User: A histidine sits amid the helical site on this bacterial zinc transporter, with an antibody tyrosine resting against it. What does such a site ask of the antibody Fv?

Target: MTNHEHSHNHDHSHSHTHEHSHEHSHEQGQEMTLEQKLTTLLSHWIGHNDSHKDNYLSWAGKAKDAGLIDMASFLEQAGSLSQEVTQKLEEALKQVKG

Starting Fv: VH: EVQLQQPGPVLVKPGPSVKISCKASGFTFTDYDMHWVKQSHGKSLEWIGLVYPSDGIAYYNQQFKGKATLTVDTSSSTAYMDLNSLTSEDSAVYYCTRLNALLGLFDVWGTGTTVTVSS VL: QIVLTQSPALMAASPGEKVTITCSVSSSDIGNLLHWYQQKSETSPKPWIYGISNLASGVPVRFSGSGSGTSYSLTISSMEAEDAATYYCQQTLRRPFTFGGGTKLEIK

Predicted complex (target, then binder):
Amino acid sequence: MTNHEHSHNHDHSHSHTHEHSHEHSHEQGQEMTLEQKLTTLLSHWIGHNDSHKDNYLSWAGKAKDAGLIDMASFLEQAGSLSQEVTQKLEEALKQVKG
Amino acid sequence: EVQLQQPGPVLVKPGPSVKISCKASGFTFTDYDMHWVKQSHGKSLEWIGLVYPSDGIAYYNQQFKGKATLTVDTSSSTAYMDLNSLTSEDSAVYYCTRLNALLGLFDVWGTGTTVTVSS
Amino acid sequence: QIVLTQSPALMAASPGEKVTITCSVSSSDIGNLLHWYQQKSETSPKPWIYGISNLASGVPVRFSGSGSGTSYSLTISSMEAEDAATYYCQQTLRRPFTFGGGTKLEIK
Repeated sequence: MTNHEHSHNHDHSHSHTHEHSHEHSHEQGQEMTLEQKLTTLLSHWIGHNDSHKDNYLSWAGKAKDAGLIDMASFLEQAGSLSQEVTQKLEEALKQVKG
Repeated sequence: EVQLQQPGPVLVKPGPSVKISCKASGFTFTDYDMHWVKQSHGKSLEWIGLVYPSDGIAYYNQQFKGKATLTVDTSSSTAYMDLNSLTSEDSAVYYCTRLNALLGLFDVWGTGTTVTVSS
Repeated sequence: QIVLTQSPALMAASPGEKVTITCSVSSSDIGNLLHWYQQKSETSPKPWIYGISNLASGVPVRFSGSGSGTSYSLTISSMEAEDAATYYCQQTLRRPFTFGGGTKLEIK
């Protein structure tokens, strides 16, 4: 119960003996699990992606006001696609939680 | 060493604005989202918003839209918060802090700037 | 927005006493994105416990964090004078990020 996944599975160390390379305990600050890391990253990505979406839509409005109609249309499409990305990230977040 | 340096206390009158700097050193400025937090009465902590130094996009807590403006200057590794239309309710300590995206944690906090708006 | 309610707001403990402070969260699940900060008088908050139960660098092992769902705790197994401070919980799952109201812990 010792290696990296550890080349081996399973599983965890030990030791000291468990504790192994590990000779330390839960009380020493256990590493985040993959699911915890993914939850954290997904939360961050969702927030950042929504901010990019809002920025594209804001600049689409400015482009439209300046008469740059085709540019505004592409920026609106970028916003719509970004919303779909957010939806997928939210679906992924639901799977990690549960 | 990783630091976020803010100016010392400021005393201002109601009405105008104040701009508070947050100078980063010891890390790559554009790798971290920069956040701002208000601490009222030495107790309550309120999240103001953030700015992404990589592209300058800001996001605001609804309570601070129109009150705070968050910007960055990547050439000087400095984040700024501008507070407008000052009233006594704006008297507080203001912190900048960076988000560690892998931990979801404010892992480094600025030194804090006490703003006192005297009537 | 997600509301965090800390309890108690103020408490005191003698050296060696076990201390538990709690953070109630209005959302039924914030994942692992519940953190604790320690703040001493006239200083900036410091990361103390992150991701529910992970101790920040330099935090003594007498501190622990636990919880799930809507209820989270910071525990000191044996109070020491240097532990006197204000402790804040925070969630960072959803914007706006929110903090608890704080628990001021004093040494008797």

Expert: That is target H48, against VH Y52, numbering each chain sequentially. All structures and binding effects here are predicted by computation rather than measured in a laboratory. Each mutant is compared with the incumbent, the best design so far.

User: VH I57 in CDR-H2 lies against target S51, H52 and N55. What does I57->G do?

Expert: Computed binding goes down, so isoleucine stays. No reliable pose emerges, but glycine probably removes useful packing and loosens the loop.

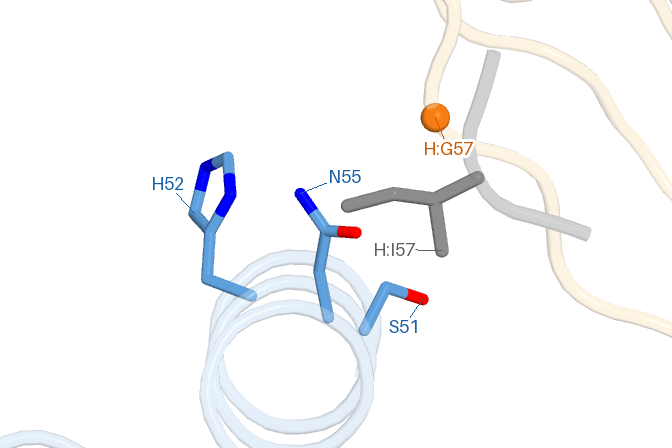
VH I57->G beside target S51, H52 and N55, with the old side chain gray, the new orange and the target blue. Here and below, any dashes link polar atoms that lie close in one sampled model; the discussion ignores those that don't recur across predictions.

User: VH L102 in CDR-H3 touches target L41. What about L102->M?

Expert: Predicted affinity is about level, and leucine is retained. Methionine meets target H8 in a different pose, so this says little about the original contact.

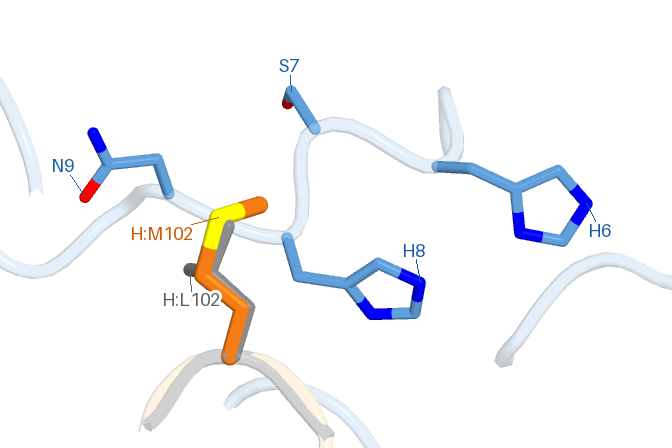
VH L102->M near target H6, S7, H8 and N9, with the old binder laid onto the new pose.

User: VL L93 in CDR-L3 hydrogen-bonds through its backbone to target S43. And L93->M?

Expert: Predicted affinity rises, making this mutant the incumbent. The pose shifts, the backbone bond persists, and methionine reaches target L93. Its longer, flexible side chain plausibly adds hydrophobic contact.

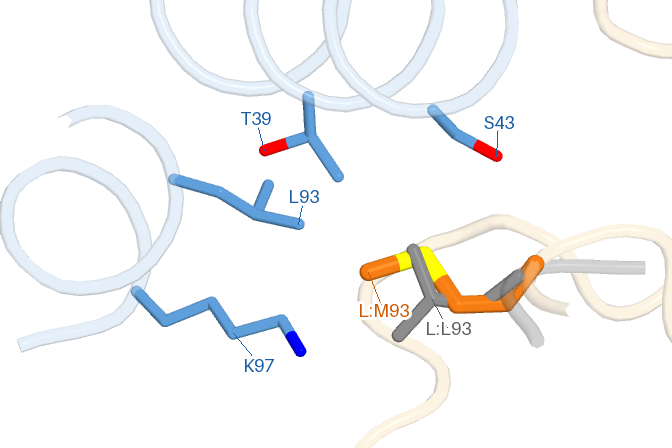
VL L93->M with target T39, S43, L93 and K97.

User: Nearby, VL R95 rests on target G47 and hydrogen-bonds to its backbone and to target S51. How does R95->M fare?

Expert: Predicted binding is weaker, so arginine remains. Methionine still touches G47 but makes neither bond. In the shifted pose, VH Y52 and Y59 engage target S51, apparently without making up for arginine's hydrogen bonds.

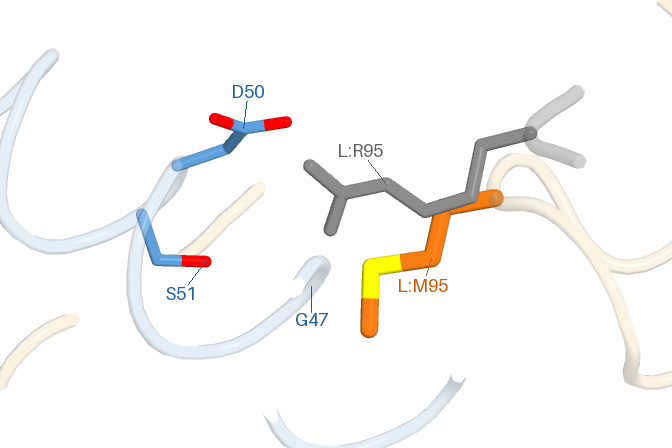
VL R95->M with target G47, D50 and S51.

User: VH A101 in CDR-H3 sits against target H44. What follows from A101->G?

Expert: Computed binding goes down, and the substitution is dropped. Glycine only grazes target T40. As the pose shifts, VH D55 loses its bond to target H52, and VH L102 leaves target L41. Having a side chain here may steady the loop against H44.

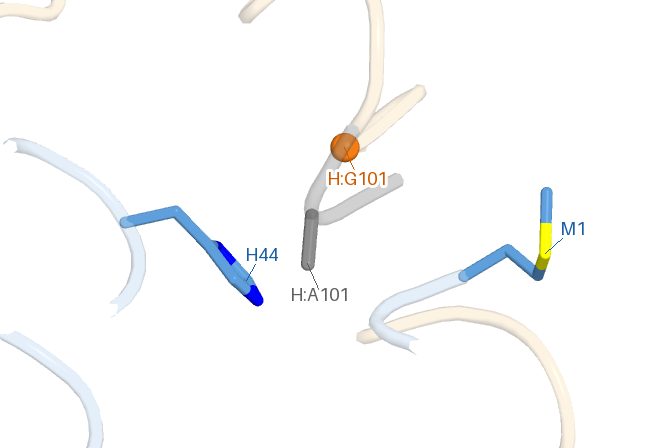
VH A101->G with target M1 and H44.

User: In the incumbent, VL D29 in CDR-L1 forms a salt bridge with target K97. What about D29->V?

Expert: Predicted affinity falls sharply, so aspartate stays. The mutant has no dependable pose. Valine cannot pair with lysine's positive charge, which may account for part of the loss.

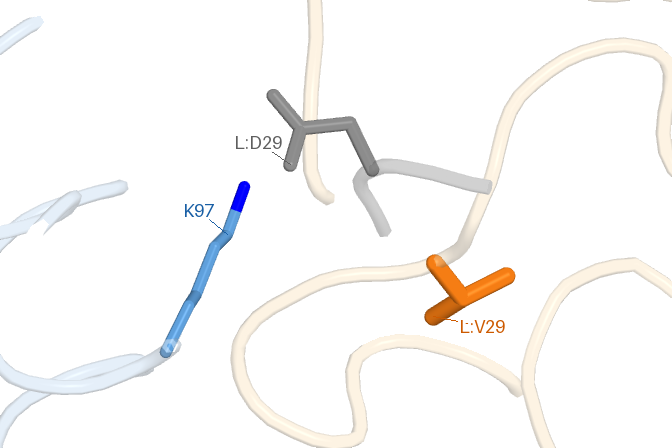
VL D29->V near target K97, with the mutant laid onto the earlier design's pose.

User: VL N54 in CDR-L2 just brushes target Q30, E31 and M32. What happens with N54->Y?

Expert: Computed binding goes up, and tyrosine joins the incumbent. With a shift in pose, it covers target G29 through M32 and Q36, hydrogen-bonding to Q36 and the E31 backbone. A larger side chain seems to fill space beside this target loop.

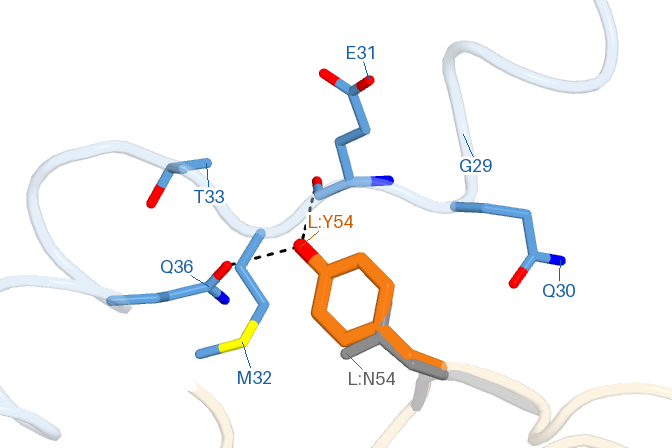
VL N54->Y with target G29 through T33 and Q36.

User: Back at VH I57, which contacts target S51, H52 and N55, what does I57->V do?

Expert: Predicted binding hardly changes, and isoleucine is kept. Valine touches only N55, while VH Y52 picks up S51. A smaller branched side chain apparently suffices where glycine does not.

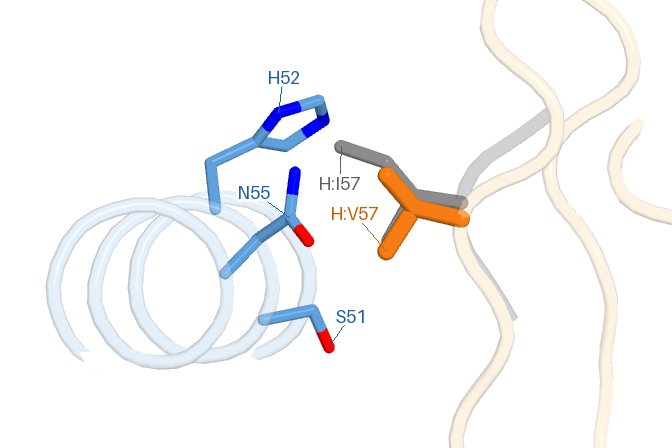
VH I57->V with target S51, H52 and N55.

User: The framework residue VL Y50 leans on target M32. And Y50->F?

Expert: Computed binding holds roughly steady, leaving tyrosine in place. Phenylalanine only skims M32, suggesting that the hydroxyl and the closer contact contribute little.

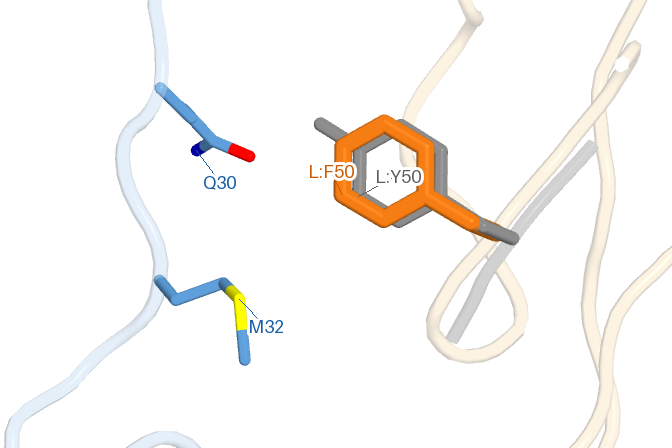
VL Y50->F with target Q30 and M32.

User: VH A101 contacts target H44, while VL Y54 covers the target loop and bonds to E31 and Q36. What about VH A101->P together with VL Y54->L?

Expert: Predicted binding is stronger, and both substitutions carry forward. Proline keeps the H44 contact. Leucine lies against target Q30, E31 and M32 without tyrosine's hydrogen bonds. Elsewhere, VH D55 gains a bond to target H48, and VH Y52 gains one to that residue's backbone. Proline may stiffen CDR-H3 while leucine supplies enough bulk, but neither can be credited alone.

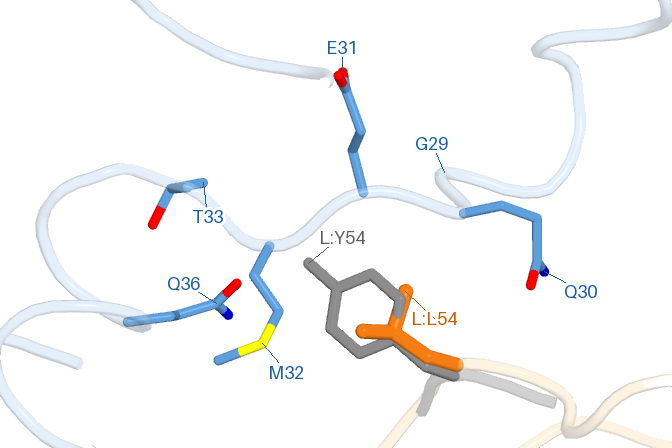
VL Y54->L with target G29 through T33 and Q36.

User: VH S54 in CDR-H2 scarcely reaches target H48. How does S54->I fare?

Expert: There is little change in predicted affinity, so serine stays. Isoleucine's contact is just as faint, so its added bulk probably goes unused.

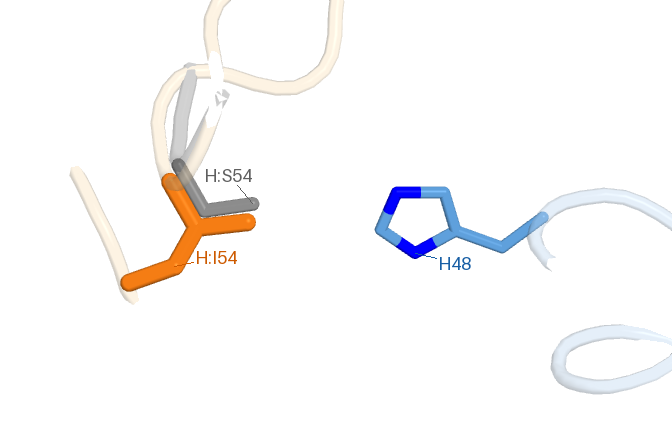
VH S54->I with target H48.

User: VL L33 in CDR-L1 presses against target T40. What about L33->K?

Expert: Predicted binding is far weaker, and leucine remains. No trustworthy pose shows why, though burying a charge without a partner would likely be costly.

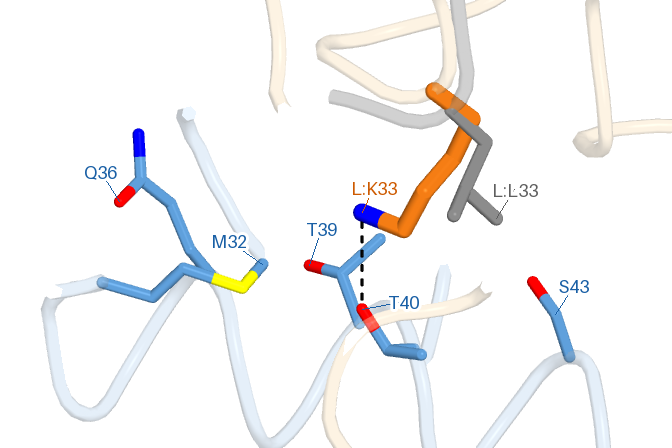
VL L33->K with target M32, Q36, T39, T40 and S43.

User: VL L54 touches target Q30, E31 and M32, and VL M93 contacts target S43 and L93. What if L54->Y and M93->L come together?

Expert: Predicted affinity falls, so the incumbent stands. Tyrosine contacts target E31, M32 and Q36, hydrogen-bonding to Q36. Leucine keeps the backbone bond to S43 but loses target L93. That loss fits methionine's earlier advantage, although this mutant does not separate the two substitutions.

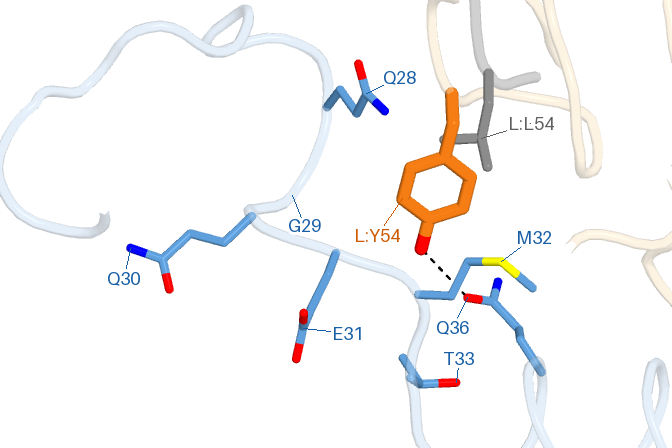
VL L54->Y with target Q28 through T33 and Q36.

User: VH G104 in CDR-H3 grazes target T40, while VL N32 in CDR-L1 touches target Q36 and hydrogen-bonds to T40. What do VH G104->D and VL N32->S do together?

Expert: Computed binding goes down steeply, and neither is kept. The mutant cannot be placed with confidence. Aspartate might crowd a charge into the interface, or serine might be too short to bond to T40.

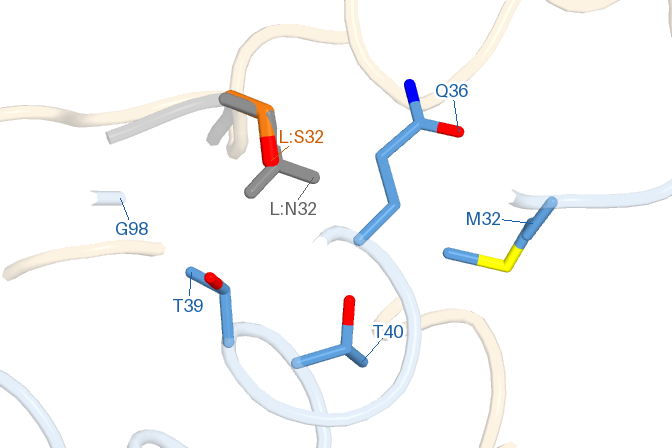
VL N32->S with target M32, Q36, T39, T40 and G98.

User: VH I57 now rests on target H52 and N55, and VL L55 in CDR-L2 lightly brushes target Q30. What about VH I57->N with VL L55->N?

Expert: Predicted affinity falls a long way, and both are discarded. VH N57 touches target N55 and bonds to the target S51 backbone, while VL N55 has no stable contact. The pose shifts and VH Y52 meets S51, but hydrogen bonds disappear from VH D33 to target H44 and from VH Y52 and D55 to target H48. Disturbing these histidine contacts may explain the loss, and either substitution could be responsible.

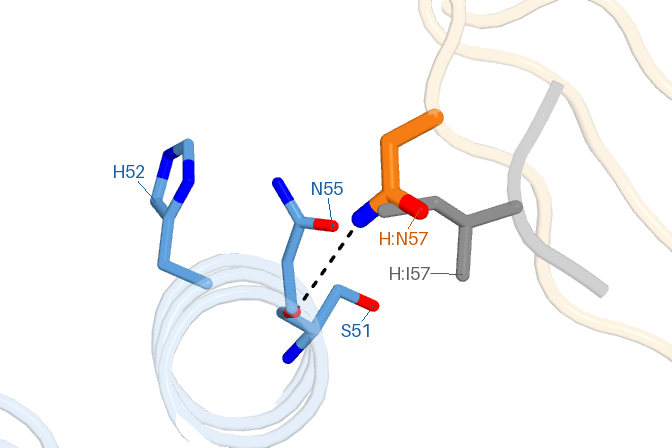
VH I57->N with target S51, H52 and N55.

User: Which design comes out best overall?

Expert: The one carrying VH A101->P, VL N54->L and VL L93->M. Its predicted binding is far stronger than the starting design's, with moderate confidence in the modelled interface.

Final Fv: VH: EVQLQQPGPVLVKPGPSVKISCKASGFTFTDYDMHWVKQSHGKSLEWIGLVYPSDGIAYYNQQFKGKATLTVDTSSSTAYMDLNSLTSEDSAVYYCTRLNPLLGLFDVWGTGTTVTVSS VL: QIVLTQSPALMAASPGEKVTITCSVSSSDIGNLLHWYQQKSETSPKPWIYGISLLASGVPVRFSGSGSGTSYSLTISSMEAEDAATYYCQQTMRRPFTFGGGTKLEIK

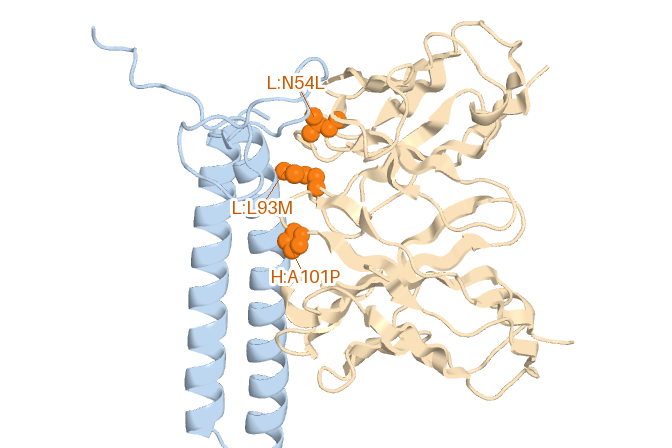
The whole final complex, with the target pale blue, the binder pale orange and side chains that differ from the start as orange spheres.

User: So what does this target want from a binder?

Expert: The predictions favor hydrogen-bonding partners for the target's histidines: VH D33 for H44, VH Y52 for H48, and VH D55 for H48 and H52. Beside them they favor compact nonpolar side chains, with isoleucine or valine at VH 57 and proline at VH 101, though proline's gain is seen only together with VL L54.

In VL, they favor methionine at 93 to reach target L93, leucine or tyrosine at 54 against the target's Q30 to M32 loop, and leucine at 33 on target T40. Polar contacts complete the interface: VL R95 with target G47 and S51, VL R94 with target E90, VL N32 with target T40, and the VL 92 and 93 backbone with target S43.

The predictions disfavor glycine at VH 57 or 101, lysine at VL 33, and the nonpolar replacements tried for VL D29 and R95. They also count against pairing VH D104 with VL S32, or VH N57 with VL N55.